Reading an antibody interface on a wheat repeat domain

The binder covers a helical surface where nonpolar side chains lie among charged ones, most of them acidic. This surface belongs to the pentacotripeptide-repeat region of a PRORP domain-containing protein from Triticum aestivum, and the binder is an antibody Fv. All structures and binding effects here are computed predictions, not experimental findings.

Target sequence: MMEHNGLTPDEQSYTVLTGALCKAGRREEAYSFLVRKGVPLTKIQYTTLIDGFSKAGNSDIAAALIESMVSEGCTPDKYTYSVLLHALCKQKKLREAFPILDQMTQRGIKCTTVAYTTLMNEMLREGKEDRAKRMFDEMVS

Starting binder: VH: EVQLVESGGGLVQPGGSLRLSCAASGFSIQFFTMHWVRQAPGKGLEWVAATDLRTGRKTYADSVKGRFTISADTSKNTAYLQMNSLRAEDTAVYYCARGNPIAPGSMAYWGQGTLVTVSS VL: DIQMTQSPSSLSASVGDRVTITCRASQSIGRSLAWYQQKPGKAPKLLIYSASYLQSGVPSRFSGSRSGTDFTLTISSLQPEDFATYYCQQHYSLSTFGQGTKVEIK

Numbering runs sequentially along each chain, not by an antibody scheme. Binder residues are marked heavy-chain or light-chain, and all others belong to the target. Each design is compared with the reference, the best design so far, which is initially the starting binder.

Is heavy-chain F31H good or bad for binding? The phenylalanine, in CDR-H1, rests against E28, Y31, F53, I61 and L65. The prediction is very bad, and no reliable pose emerges. Histidine is smaller and more polar, so it probably makes a poor substitute in this largely hydrophobic patch.

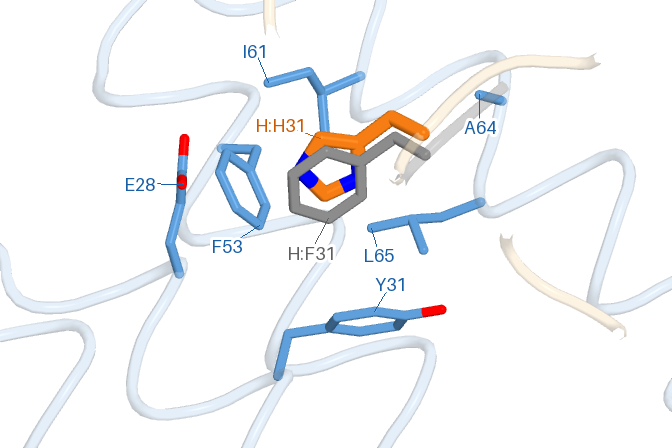
Heavy-chain F31H overlaid on the reference pose near Y31, F53, I61 and L65, with the old side chain gray, the new one orange and target residues blue. Dashes in these pictures mark polar contacts in a single prediction; the text follows the consensus of the predictions, so the two can differ.

Does heavy-chain F31R, replacing that same ring, make a better, worse or equivalent binder? It is predicted to make a far worse one, again without a dependable pose. Although E28 offers an opposite charge nearby, the patch seems to need a nonpolar ring more than a charged partner.

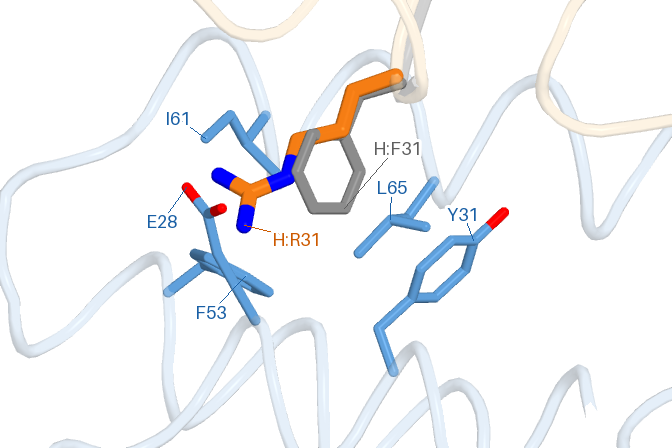
Heavy-chain F31R overlaid on the reference pose near E28, Y31, F53, I61 and L65.

What would you expect from heavy-chain Q30R, where the glutamine lies against Y31? Expect weaker binding, probably. The arginine hydrogen-bonds to S32 but gives up Y31, and light-chain Y53 loses contact with F98. The new bond apparently fails to repay the lost packing.

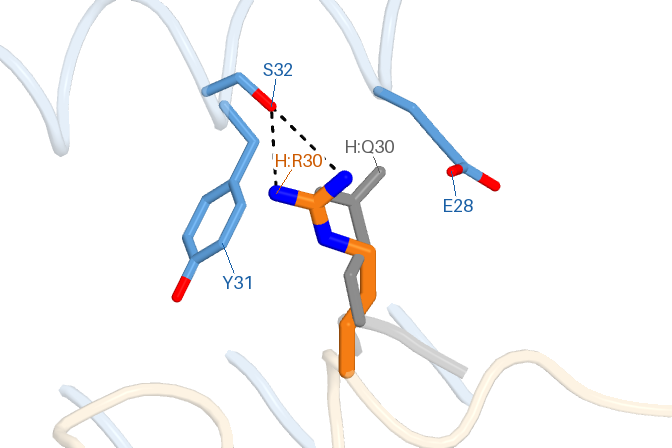
Heavy-chain Q30R with E28, Y31 and S32.

Would heavy-chain F32W help or hurt? This CDR-H1 phenylalanine sits against D60 and I61. It is predicted to hurt. Tryptophan keeps D60 and reaches A64 but leaves I61. Heavy-chain T55 picks up E72, while the salt bridge from heavy-chain R98 to D60 and the contact of light-chain L54 with R95 disappear. The larger ring may push the binder out of register.

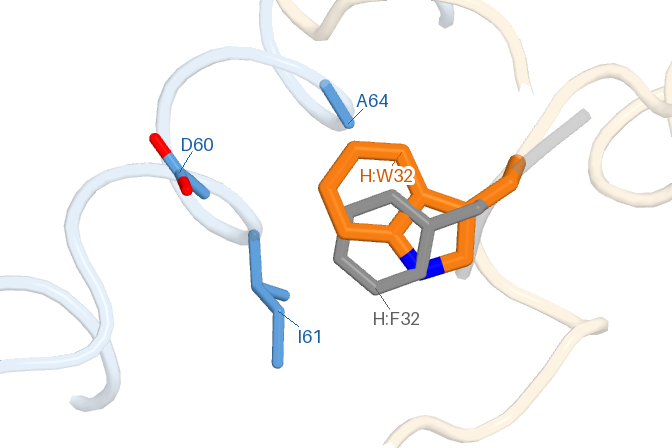
Heavy-chain F32W with D60, I61 and A64.

How does heavy-chain F32Y rate, adding just a hydroxyl to the ring beside D60 and I61? It is a far worse binder in the prediction. The pose is too uncertain to interpret, but there may be little room for even this small polar addition.

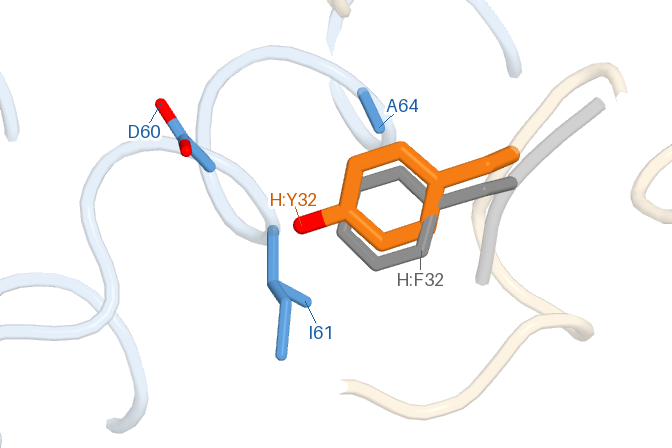
Heavy-chain F32Y with D60, I61 and A64.

What should follow from heavy-chain T55R, at a CDR-H2 threonine with no consistent target contact? Stronger binding is expected, and this design becomes the reference. The arginine lies along E67 and S71, forming a salt bridge with the former and a hydrogen bond with the latter. Heavy-chain R54 now pairs with E67 too. A long, positive side chain probably reaches an acidic site that threonine could not.

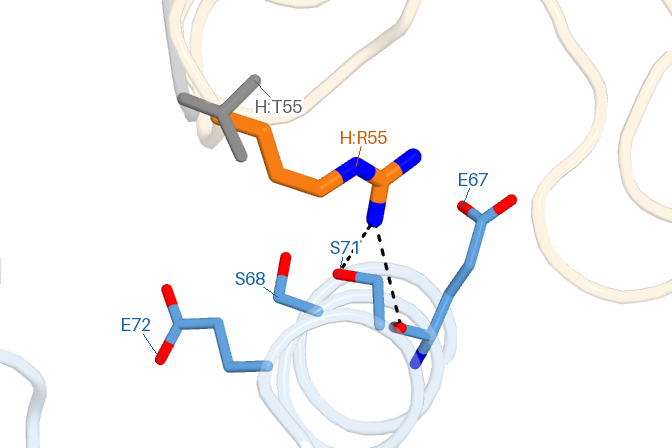
Heavy-chain T55R with E67, S68, S71 and E72.

With heavy-chain R55 in place, is heavy-chain F32W good or bad for the site beside D60 and I61? The prediction is very bad. Tryptophan again trades I61 for A64. Heavy-chain R54 shifts from A64 toward Y31 and S68, heavy-chain R55 touches E72, and both lose their salt bridges to E67. The extra bulk seems to disturb the neighboring loop.

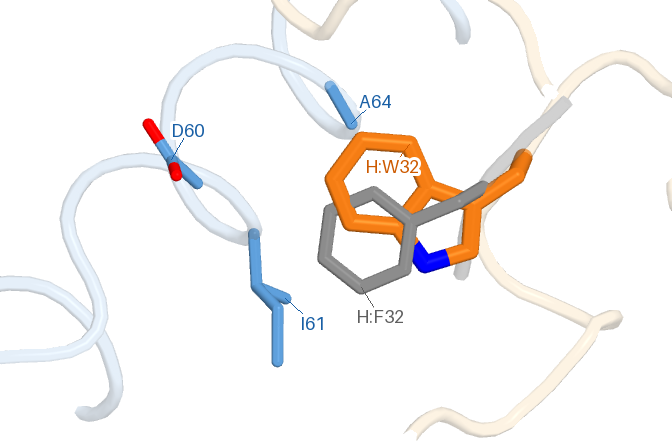
Heavy-chain F32W with D60, I61 and A64.

Is light-chain Y53M better, worse or equivalent? This CDR-L2 tyrosine covers F98 and P99 and hydrogen-bonds to D102. Its replacement is predicted to be worse. Methionine merely leans on D102, while light-chain Y49 loses P99 and light-chain L54 loses R95, despite some new CDR-H1 contacts. Tyrosine probably fits because it offers both a flat ring for packing and a hydroxyl for the aspartate.

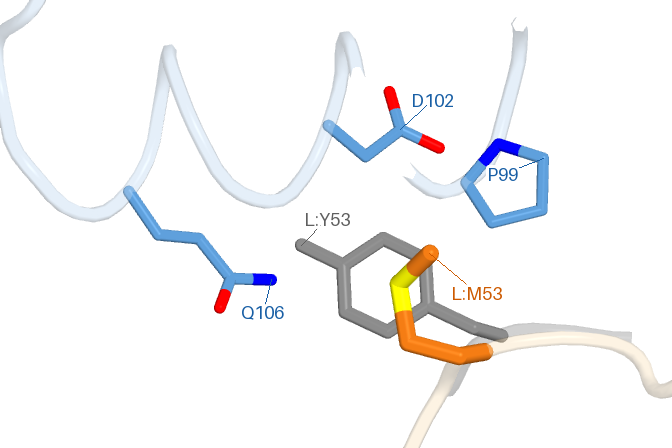
Light-chain Y53M near P99, D102 and Q106, with the old binder overlaid on the new pose.

What would you expect from heavy-chain P101W, given that this CDR-H3 proline nestles against D60, A63 and A64? Expect weaker binding. Tryptophan keeps D60 and A63 and extends to L88, E96 and I100, but A64 is lost, as is the packing of heavy-chain R55 on S71. Light-chain S56 gains a hydrogen bond to E96. The contacts alone do not explain the decline, though proline's compact shape and hold on the loop may matter.

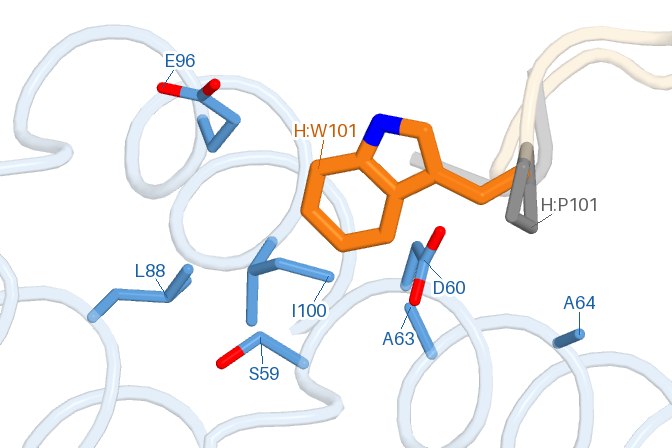
Heavy-chain P101W with D60, A63, A64, L88, E96 and I100.

Is heavy-chain Q30M good or bad, in place of the glutamine that touches Y31? It is predicted to be good and becomes the reference, carrying heavy-chain T55R with it. Methionine keeps Y31 and adds E28. Heavy-chain F32 gains A64, although heavy-chain R55 packs less against S71. A flexible, uncharged chain plausibly extends the hydrophobic cluster, whereas arginine turned away from it.

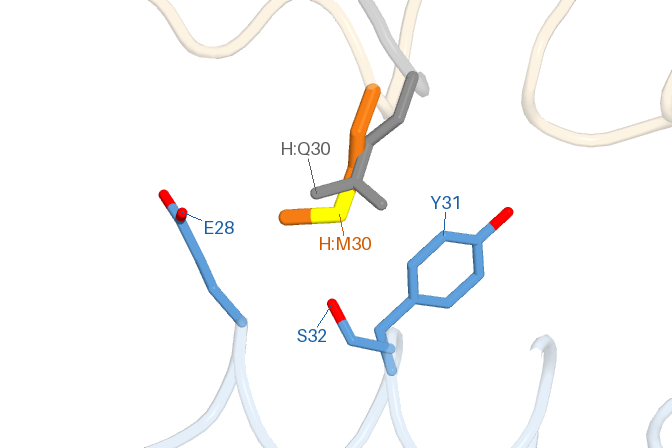
Heavy-chain Q30M with E28, Y31 and S32.

How does heavy-chain R98I compare, replacing the CDR-H3 arginine that forms a salt bridge with D60? It is modelled as a far worse binder. Isoleucine finds no lasting contact, and heavy-chain F32 loses D60 as well. Heavy-chain R54 abandons E67 and the A64 backbone for V35 and E72. These shifts suggest that the salt bridge helps position the neighboring loops.

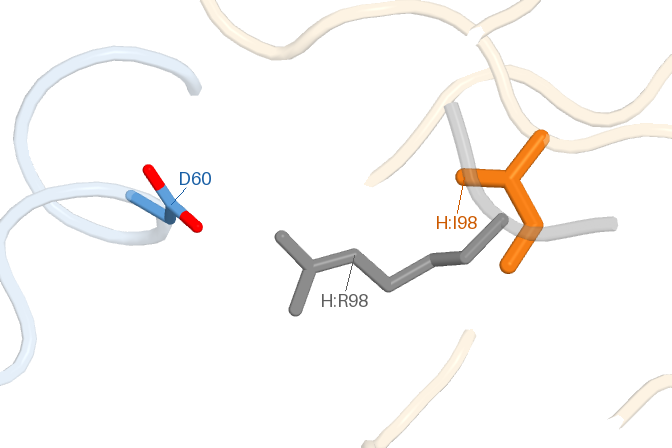
Heavy-chain R98I with D60.

What is likely to happen with heavy-chain P101K, at the proline against D60, A63 and A64? Much weaker binding is expected. Lysine forms salt bridges with D60 and E96, but loses A64 and brings its positive charge close to K93. Repulsion may contribute, but since tryptophan also falls short, the loss of proline's shape and rigidity is a plausible shared cause.

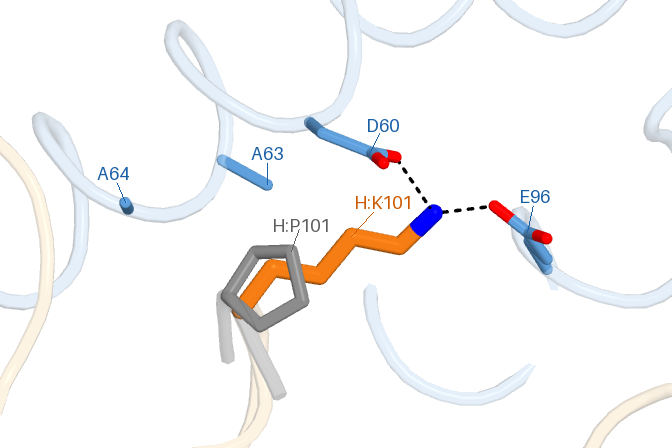
Heavy-chain P101K with D60, A63, A64 and E96.

Is light-chain S32N good or bad, at a CDR-L1 serine that makes no regular contact with the target? It is predicted to be neither, so the reference stands. Asparagine also stays clear of the target, which probably explains why this polar swap matters so little.

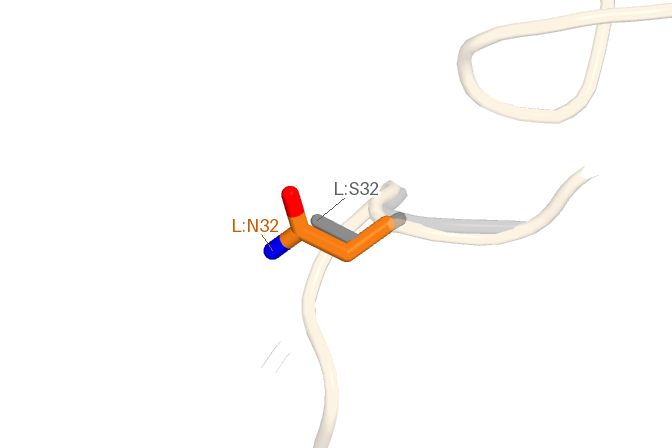
Light-chain S32N, with no target residue near enough to draw.

Does heavy-chain Y109R give a better, worse or equivalent binder, when this CDR-H3 tyrosine only grazes D60? The prediction is equivalent, and the change is not kept. Arginine forms no persistent contact. A nearby acid seems to offer little unless the side chain is placed to engage it.

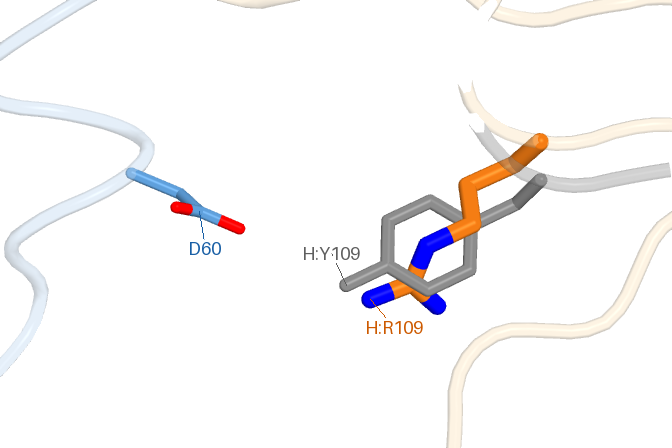
Heavy-chain Y109R with D60.

What would you expect from heavy-chain F32Y in the current reference, where the phenylalanine meets D60, I61 and A64? Expect much weaker binding. Tyrosine keeps D60 and I61 but loses A64. Heavy-chain R54 and R55 lose their salt bridges to E67, and light-chain Q55 loses its backbone hydrogen bond to R95. As with tryptophan, anything added to this ring appears to upset the fit well beyond its own site.

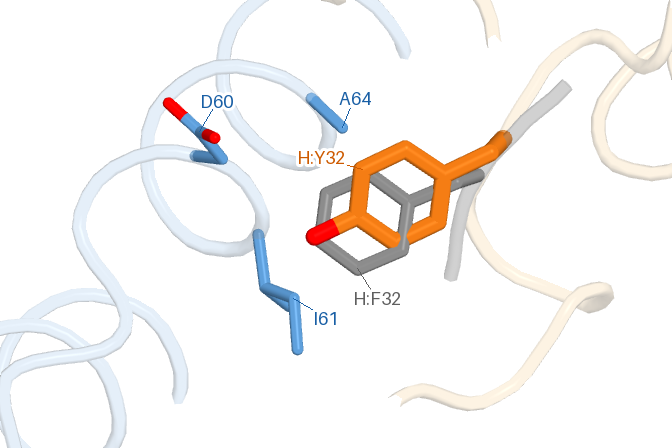
Heavy-chain F32Y with D60, I61 and A64.

Would light-chain Q55N help or hurt, given this CDR-L2 glutamine's backbone hydrogen bond to R95? It is predicted to do neither, and the reference stays. Asparagine keeps the same bond, presumably because shortening a side chain leaves the backbone available.

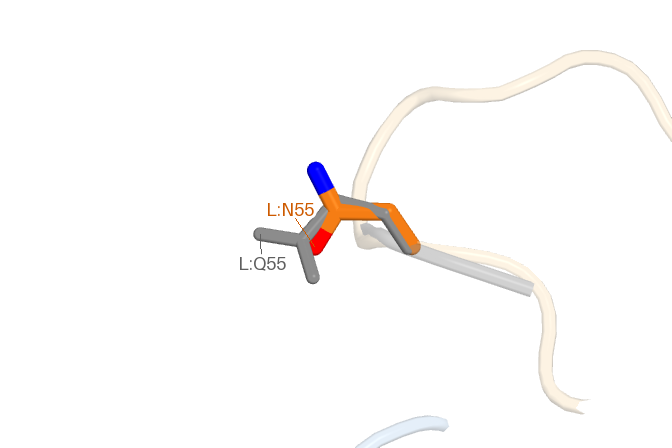
Light-chain Q55N, with no target residue near enough to draw.

Is light-chain Y49D better, worse or equivalent, replacing a framework tyrosine that rests on P99? It is modelled as equivalent and is not carried forward. Aspartate makes no stable contact, while light-chain S56 gains a hydrogen bond to E96. That bond may offset the loss, or the tyrosine's packing may simply contribute little.

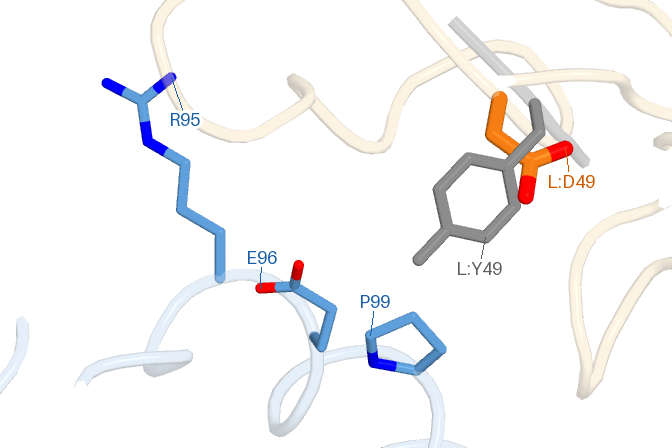
Light-chain Y49D with R95, E96 and P99.

The best design overall combines heavy-chain T55R and Q30M. It is predicted to bind far better than the starting binder, with a confidently modelled interface.

Final binder: VH: EVQLVESGGGLVQPGGSLRLSCAASGFSIMFFTMHWVRQAPGKGLEWVAATDLRRGRKTYADSVKGRFTISADTSKNTAYLQMNSLRAEDTAVYYCARGNPIAPGSMAYWGQGTLVTVSS VL: DIQMTQSPSSLSASVGDRVTITCRASQSIGRSLAWYQQKPGKAPKLLIYSASYLQSGVPSRFSGSRSGTDFTLTISSLQPEDFATYYCQQHYSLSTFGQGTKVEIK

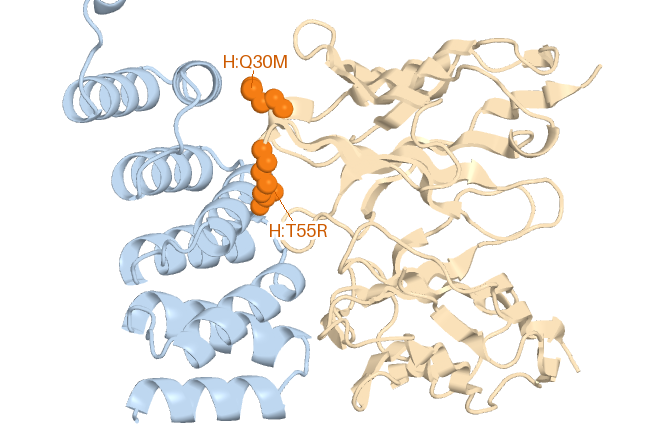
The whole final complex, with the target pale blue, the binder pale orange and the changed side chains as orange spheres.

On this target, the predictions favor a nonpolar CDR-H1 core. Heavy-chain F31 covers the patch around Y31, F53 and I61, heavy-chain F32 fits against D60, I61 and A64, and heavy-chain M30 extends the packing over E28 and Y31. They also favor well-placed arginines, with heavy-chain R98 paired to D60 and heavy-chain R54 and R55 to E67. Compact heavy-chain P101 suits the surface at A63 and A64, and light-chain Y53 supplies a ring for F98 and P99 and a hydroxyl for D102. Heavy-chain I102 and light-chain L54 also contact the target but remain untested.

The predictions argue against polar or charged replacements for heavy-chain F31, enlarging heavy-chain F32, removing the charge of heavy-chain R98, or giving up the ring of light-chain Y53. Positive charge is no general remedy on this acidic surface, since it lowers predicted binding at heavy-chain positions 30, 31 and 101. Light-chain positions 32, 49 and 55 and heavy-chain position 109 tolerate the changes tried, without a clear predicted gain.